# Two Nanobody Loops on a Cold-Shock Domain: A Residue-by-Residue Tutorial

## The site and the starting loops

A small patch of greasy side chains, ringed by acids on one side and lysines on the other, poses a mixed problem for a binder. It must cover the nonpolar surface while placing the right charge beside each neighbor. The target here was a CSD (cold-shock) domain-containing protein from *Pseudomonas*, and the binder was a nanobody. Every structure and outcome below was computed, not measured: the effect of each sequence change was read from how well a structure prediction model rated the interface.

Target sequence: MSEAKVAKVKMFNTKLKAGFLDYEIDEDDVVLPSEAVGSLDLKNGDEVSFEVIKKGDKHHATNVKLK

Starting nanobody sequence: QVQLQESGGGLVMTGGSLRLSCAVSGRSLDDLSMAWFRQAPGKEREFVSGMLRDVGFAYSADSVKDRFTISRDKTKNTVYLQMNSLKPEDTAVYYCAAGGGVKARYFGDLEVYEYWGQGTQVTVSS

Computed backbone of the complex, before any changes:
Amino acid sequence: MSEAKVAKVKMFNTKLKAGFLDYEIDEDDVVLPSEAVGSLDLKNGDEVSFEVIKKGDKHHATNVKLK
Amino acid sequence: QVQLQESGGGLVMTGGSLRLSCAVSGRSLDDLSMAWFRQAPGKEREFVSGMLRDVGFAYSADSVKDRFTISRDKTKNTVYLQMNSLKPEDTAVYYCAAGGGVKARYFGDLEVYEYWGQGTQVTVSS
């Protein structure tokens, strides 16, 4: 069972409802995809808890909750 | 070899709009992350807006985020910057930049972009 992680939202695009988390895996930031954002009202600097899954060569946040 | 050619700059009044174009040759936009930077007289070159290759994430710096929009047309292999509600402080030379290996962590960093255009002047007058 993966351990929940905490990071701040960065480069958030409010129109796409997607962005990145300031959490580095393999020298890149974890993707914050629109399906993980859902109805959350996020902005740059918000702190979230999340888990990571690998999709292709990228790491994606899942189970995202605003702290 | 990859070449970037900006166009669309010019003189515009405060509150006006311009659309910049960056035509890319030598490599497909599918393989490139694209960004617009600008440099005002006496200032360092700064990130304006960009689009990451894989997922088409587009975003703009906080100073312009409600006014400037990046887009692309893959059939023309061209990237655009739509600039609305222009202010005198937007006066600068605007540069198109491209890179194949640009990671999100470094998206705003000049050093990660391999290819640069010559720049196009935008002047916003009162």

Residues are numbered sequentially along each chain, not by an antibody scheme.

The target's nonpolar patch includes M11, L16, F20 and V31. Its acids include E24, E27, D28 and D29, while K55, K58 and H60 lie on a strand next to D57. In the starting model, the binder's CDR2 laid F57 against F20 and its neighbors, and D54 paired with the target's K58. From CDR3, the binder's R105 formed salt bridges with D22, E24 and D29, K103 formed one with E27, and A104 touched F20.

## CDR2 and CDR3 between K58 and the acidic loop

The first mutant combined R53K in CDR2 with G101N and A104V in CDR3. Affinity annotation for the trio: a predicted improvement over the starting design. All three substitutions were carried forward. R53 and G101 had made no steady contact; K53 formed a salt bridge with the target's D57, and N101 also rested against D57. V104 kept A104's contact with F20 and added K58, plausibly because valine offers more nonpolar surface. The whole pose shifted too, so no single substitution can claim the gain.

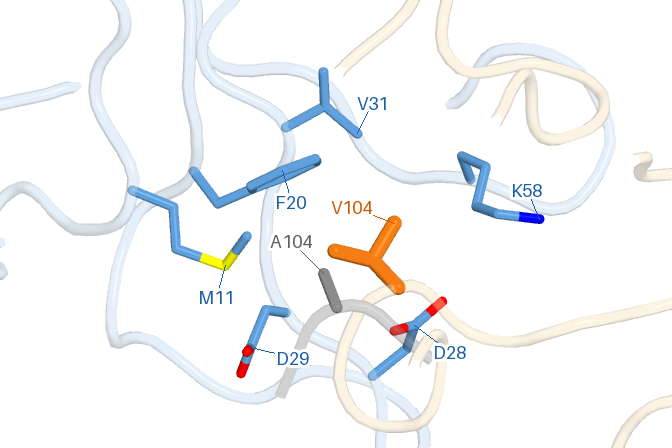
A104V on the binder, with the old side chain in gray, the new one in orange and the target's M11, F20, D28, D29, V31 and K58 in blue. Here and below, any dashes link polar atoms that lie close in one sampled model; the text goes by what most predictions agree on, which may be fewer bonds.

The next mutant carried D54S and Y59W in CDR2 and K103I in CDR3. It was thought, on the prediction, to leave the binder far less able to bind the target, and the working design stood. There, D54 touched the target's G56 and K58 and its side chain hydrogen-bonded to the backbone of D57; Y59 lay against M11 and F20; K103 paired with E27. The model could not place the mutant with confidence. Serine and isoleucine each remove a charge, which may have contributed, but the three effects cannot be separated.

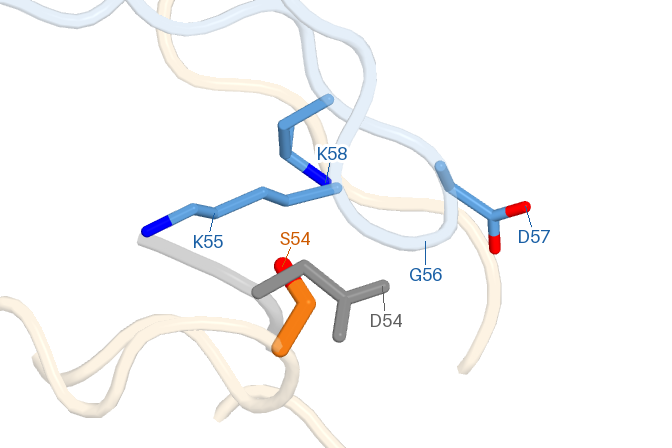
D54S laid onto the earlier design's pose, near the target's K55, G56, D57 and K58.

R105I, in CDR3, was tested alone. It would seem from the prediction that this substitution leaves affinity for the target much lower, so R105 stayed. The arginine had formed a salt bridge with the target's E24 and lain against D28 and D29, while its backbone hydrogen-bonded to D28. No trustworthy pose remained for I105. Isoleucine has no charge to offer these acids, which is the likely reason.

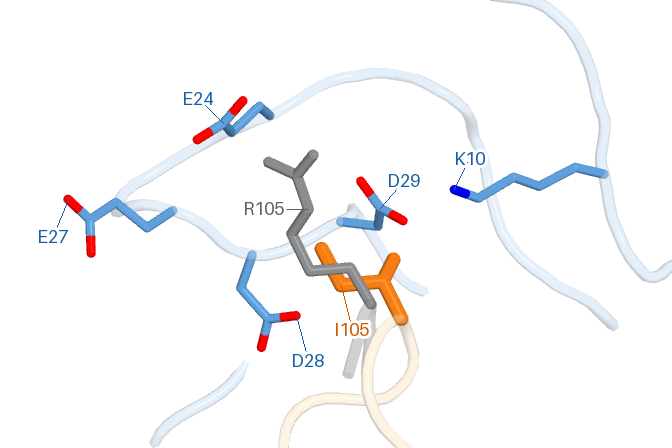
R105I laid onto the earlier design's pose, near the target's K10, E24, E27, D28 and D29.

Another mutant joined V55L and Y59Q in CDR2 to N101S in CDR3. So, this variant versus the working design: it was predicted to bind far more weakly, and was set aside. V55 had rested against the target's V31 and K58, Y59 against M11 and F20, and N101 against D57. The mutant's own contacts could not be read reliably. Glutamine is a polar replacement beside two nonpolar residues, a plausible cost, though its share is unknown.

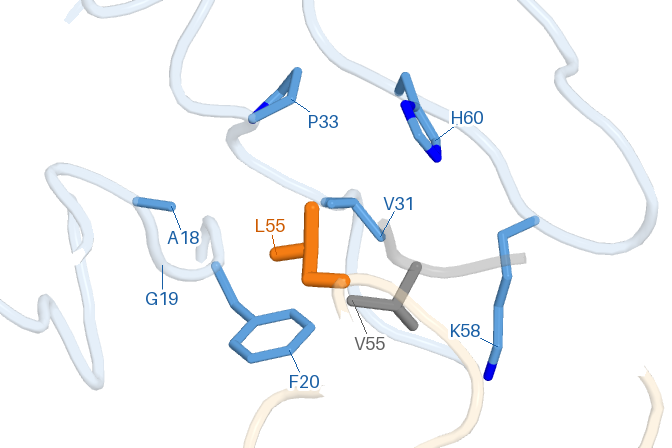
V55L, near the target's A18, G19, F20, V31, P33, K58 and H60.

## The F20 patch and the rim of CDR3

The following mutant paired Y59V in CDR2 with L110Q in CDR3. Its grip on the target was predicted to tighten, and both substitutions joined the working design. Y59 had touched the target's M11 and F20, whereas V59 kept only F20. Position 110 made no steady contact before or after. Elsewhere, the binder's V104 gained D29. Valine remains nonpolar against F20, which fits the result, but the contacts do not show which substitution mattered.

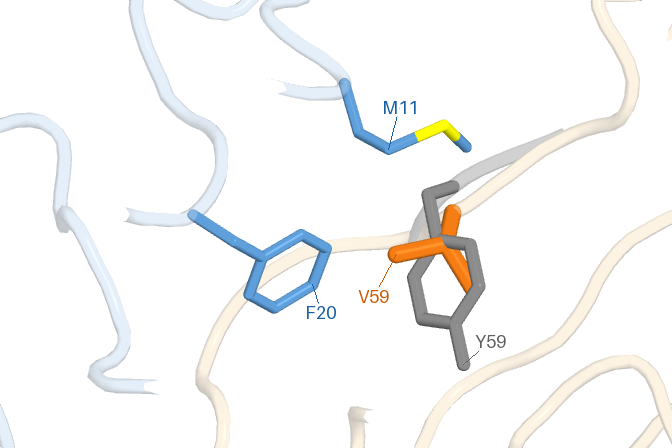
Y59V, near the target's M11 and F20.

K53Q in CDR2 was then combined with Y106E in CDR3. The variant binds the target far worse, probably, according to the model, and neither substitution was kept. K53 had held a salt bridge with the target's D57 and a backbone hydrogen bond to K58; Y106 had only grazed E27. The mutant's pose was too uncertain to interpret. Glutamine gives up the positive charge facing D57, and glutamate brings a negative one near E27, so either could have hurt.

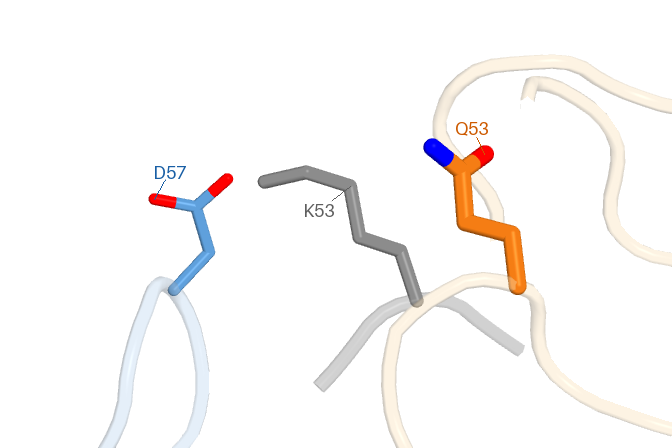
K53Q, near the target's D57.

K103A, in CDR3, stood alone. Affinity annotation: no predicted departure from the working design, which therefore stayed as it was, with K103. The lysine's side chain had formed a salt bridge with the target's E27 and a hydrogen bond to the backbone of D26, and it had lain against D28. Alanine kept only the D28 contact. The lost polar contacts were apparently worth little here, perhaps because R105 still served the acidic loop.

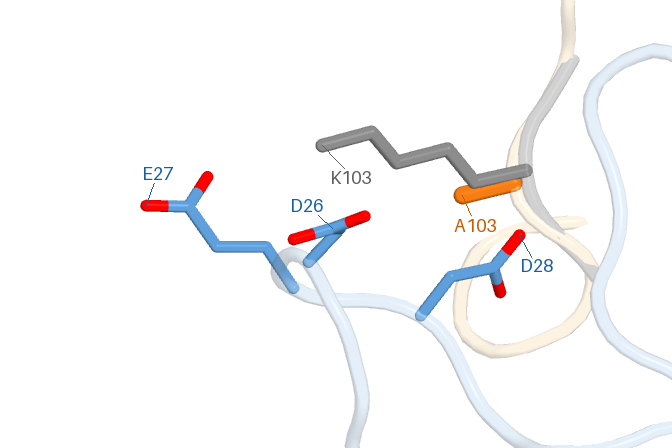
K103A, near the target's D26, E27 and D28.

D54S returned in a mutant with R105K and Y106W. The combination was thought, again by prediction, to leave the binder far less able to bind, and was not adopted. D54 had contacted the target's G56, D57, K58 and H60, and R105 had formed salt bridges with E24 and D29. The mutant's placement was not credible enough to compare contacts. Lysine preserves the positive charge at 105, so loss of charge there cannot be the explanation; serine at 54 does lose one, but the blame remains shared.

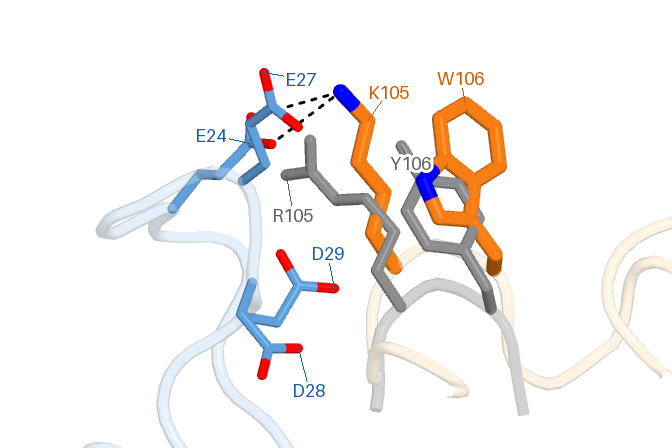
R105K and Y106W, near the target's E24, E27, D28 and D29.

A further mutant held D54S in CDR2 with K103Q and F107T in CDR3. It would seem that the trio leaves predicted affinity far lower, and the working design was unchanged. Besides the D54 and K103 contacts already described, F107 had rested against the target's M11. None of the replacements could be placed confidently. Threonine is smaller and more polar than phenylalanine, a likely poor match for M11, but this mutant does not isolate it.

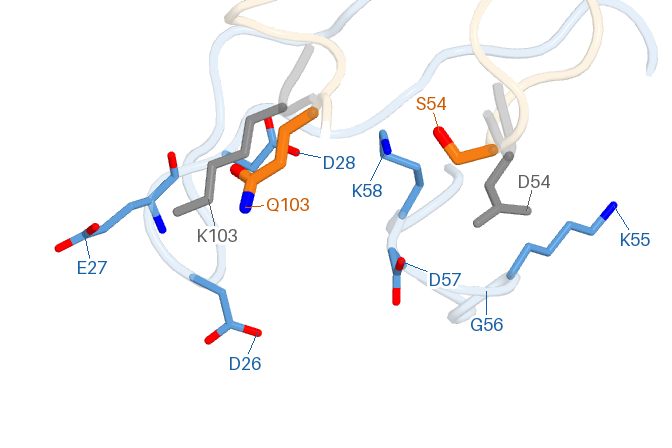
D54S and K103Q laid onto the earlier design's pose, near the target's D26, E27, D28, K55, G56, D57 and K58.

## The nonpolar floor under CDR2

V55P and F57L changed two neighboring parts of CDR2 together. So, the pair versus the working design: the variant was predicted to bind far more weakly, and was dropped. V55 had touched the target's F20, V31 and K58, while F57 had covered A18, G19, F20 and V31. No dependable pose was found for the replacements. Leucine is nonpolar but lacks phenylalanine's flat ring, and proline is more rigid than valine; either change may have disturbed the fit.

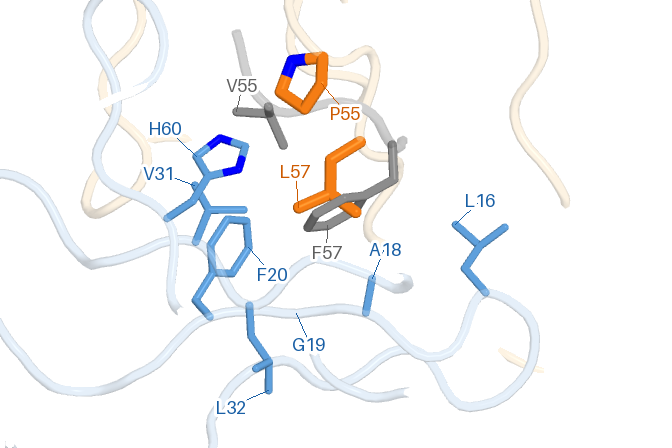
F57L and V55P, near the target's L16, A18, G19, F20, V31, L32 and H60.

F57Y examined the same CDR2 position alone. The mutant's predicted grip neither tightened nor loosened, so F57 was retained. Y57 still lay against the target's A18, G19 and V31, swapped F20 for L16, and gained a side-chain hydrogen bond to the backbone of G19. Nearby, the binder's F107 gained F20 while V55 lost it. Tyrosine keeps the aromatic ring, which probably explains why so little changed overall.

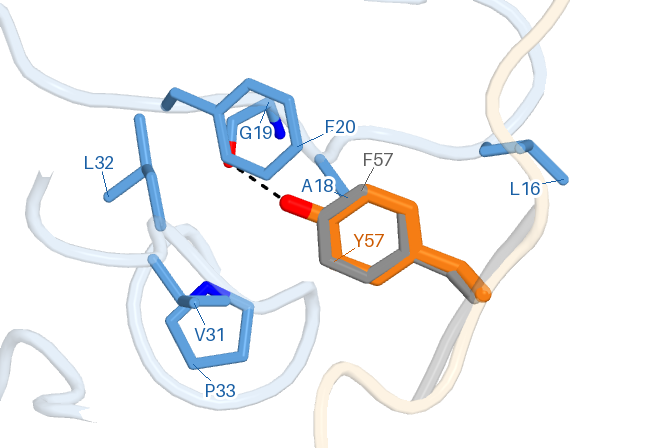
F57Y, near the target's L16, A18, G19, F20, V31, L32 and P33.

K53Y and V55L, both in CDR2, came next. The double mutant binds the target far worse, probably, in the model's estimate, and the working design kept K53 and V55. K53 had paired with the target's D57, and V55 had filled a place beside F20, V31 and K58. The new arrangement could not be resolved with confidence. Tyrosine cannot replace lysine's positive charge, a reasonable partial cause, while leucine's extra bulk may have added to the problem.

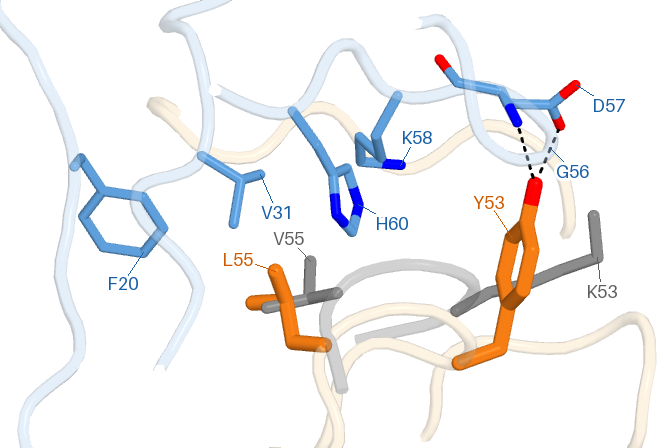
V55L and K53Y, near the target's F20, V31, G56, D57, K58 and H60.

V102W and V104W placed two tryptophans in CDR3. Affinity annotation: a large predicted decline from the working design, so both valines remained. V102's backbone had hydrogen-bonded to the target's K58; V104 had lain against F20, D29 and K58, with a backbone hydrogen bond to D28. The model gave no reliable account of where the tryptophans went. Their size is the likeliest difficulty, although the two positions were not tested apart.

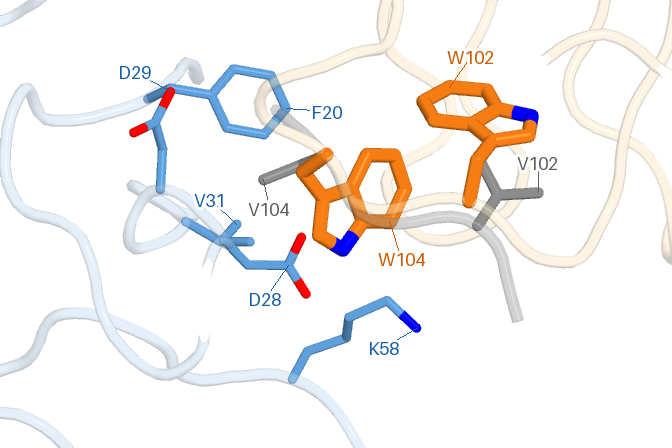
V104W and V102W, near the target's F20, D28, D29, V31 and K58.

## The turn of CDR2 and the center of CDR3

G56P in CDR2 was joined with V104I in CDR3. This pair was thought to leave the binder better able to bind the target, by prediction, and both substitutions were taken forward. G56 had made no steady contact, while P56 rested against the target's H60. I104 kept all of V104's contacts and added D28. K103 lost its hydrogen bond to the backbone of D26. Isoleucine's slightly larger nonpolar surface may have helped, but the credit belongs to the pair.

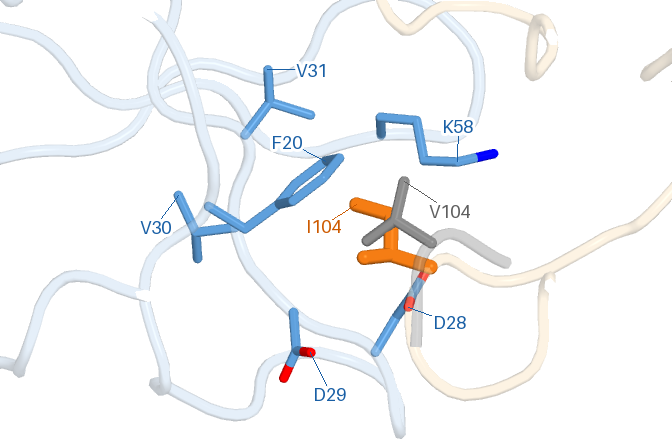
V104I, near the target's F20, D28, D29, V30, V31 and K58.

F57M in CDR2 then appeared with I104Y in CDR3. It would seem that this combination leaves predicted affinity much lower, and neither substitution was kept. F57 had covered the target's A18, G19, F20 and V31, and I104 had touched F20, D28, D29 and K58. Contacts for the replacements could not be trusted. Methionine loses the aromatic ring and tyrosine is bulkier than isoleucine, so each is a plausible contributor.

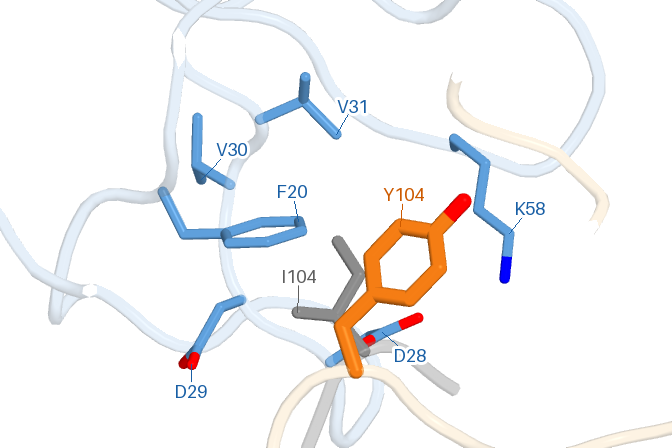
I104Y, near the target's F20, D28, D29, V30, V31 and K58.

Y106N, in CDR3, was a single substitution. So, this variant versus the working design: it was predicted to bind tighter, and N106 was adopted. Y106 had made only a marginal contact with the target's E27, and N106 made no steady contact at all. The interface contacts therefore do not explain the gain.

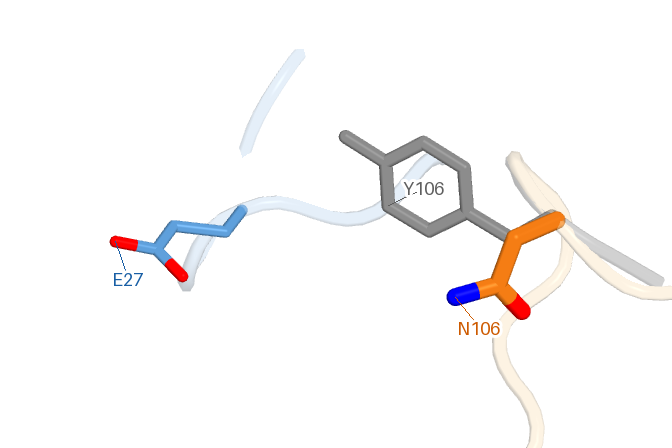
Y106N, near the target's E27.

K53N in CDR2 was combined with another I104Y in CDR3. The predicted grip of this mutant on the target loosened greatly, and K53 and I104 stayed. K53 had kept its salt bridge with the target's D57, and I104 its place against F20, D28, D29 and K58. Once more, the replacements had no well-defined position. Asparagine lacks the charge that suits D57, while tyrosine again adds bulk at 104; their effects remain entangled.

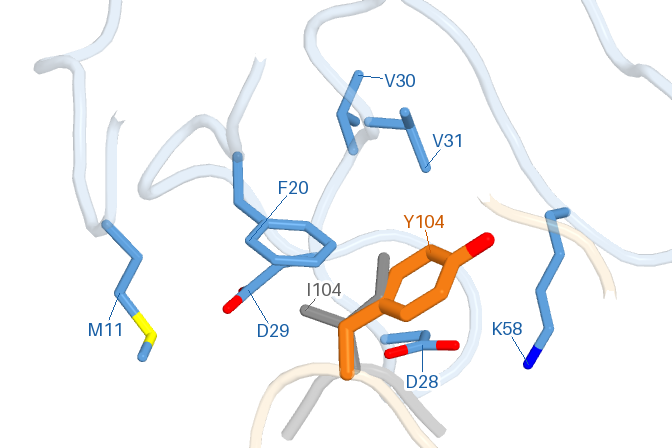
I104Y, near the target's M11, F20, D28, D29, V30, V31 and K58.

V59P in CDR2 and R105N in CDR3 formed another pair. The variant binds the target far worse, probably, as modelled, and the working design was left intact. Here the contacts could be read. P59 lost V59's touch on the target's F20. N105 kept the backbone hydrogen bond to D28 and gained a side-chain one to the backbone of E27, but lost the salt bridges with E24 and D29. F57 also let go of V31. Losing arginine's charge beside those acids is a likely factor, though not an isolated one.

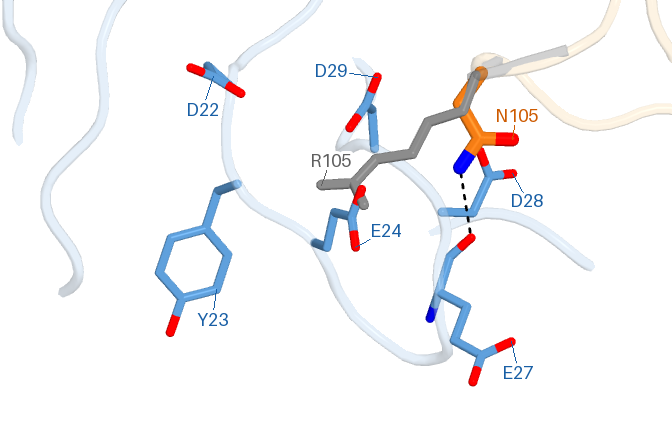
R105N, near the target's D22, Y23, E24, E27, D28 and D29.

## The design that stood at the end

The best design overall was the one that had adopted Y106N. It was predicted to be far better than the starting nanobody, with a confidently modelled interface. It differed from the start by R53K, G56P, Y59V, G101N, A104I, Y106N and L110Q.

Final nanobody sequence: QVQLQESGGGLVMTGGSLRLSCAVSGRSLDDLSMAWFRQAPGKEREFVSGMLKDVPFAVSADSVKDRFTISRDKTKNTVYLQMNSLKPEDTAVYYCAAGGNVKIRNFGDQEVYEYWGQGTQVTVSS

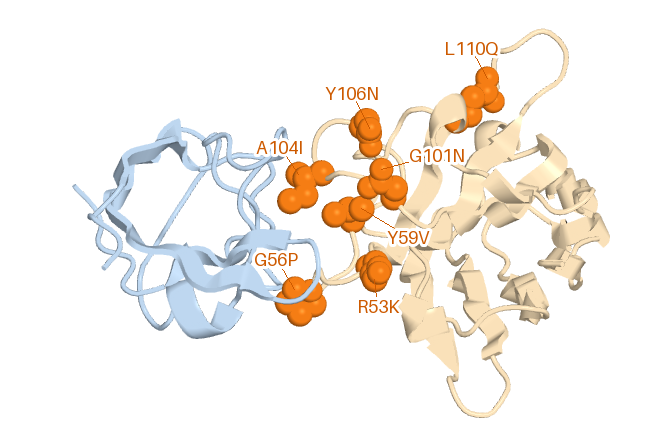
The whole final complex, with the target in pale blue, the binder in pale orange and the side chains that differ from the start as orange spheres.

## What this target wants from a binder

The predictions favor a nonpolar center flanked by matched charges. The clearest single requirement is arginine at binder position 105, facing the target's E24 and D29: isoleucine alone was heavily penalized. Lysine and asparagine also appeared in failed mutants, but with other changes. K103 is more negotiable, since alanine was predicted to do about as well.

At 104, facing F20 and K58, the predictions favor a mid-sized aliphatic side chain. Valine and then isoleucine came with gains, while tryptophan and tyrosine came with large losses, always in company. Position 57 favors an aromatic ring over the A18, G19 and V31 surface: tyrosine matched phenylalanine, whereas leucine and methionine fell in combinations. Valine is the safer choice at 55, and a compact nonpolar residue other than proline at 59, again with shared evidence.

Near D57 and K58, lysine at 53 and aspartate at 54 are worth preserving. Every mutant that replaced either was predicted to be far worse, though none tested them alone. Proline at 56 arrived with a gain but was not isolated. Asparagine at 106 helped by itself, for reasons the contacts do not reveal.

What to avoid, then, is removing the arginine at 105, and, more tentatively, crowding 104 with large aromatics or trading away the charges at 53 and 54. These are computed preferences, and whether any of these nanobodies truly binds remains unknown.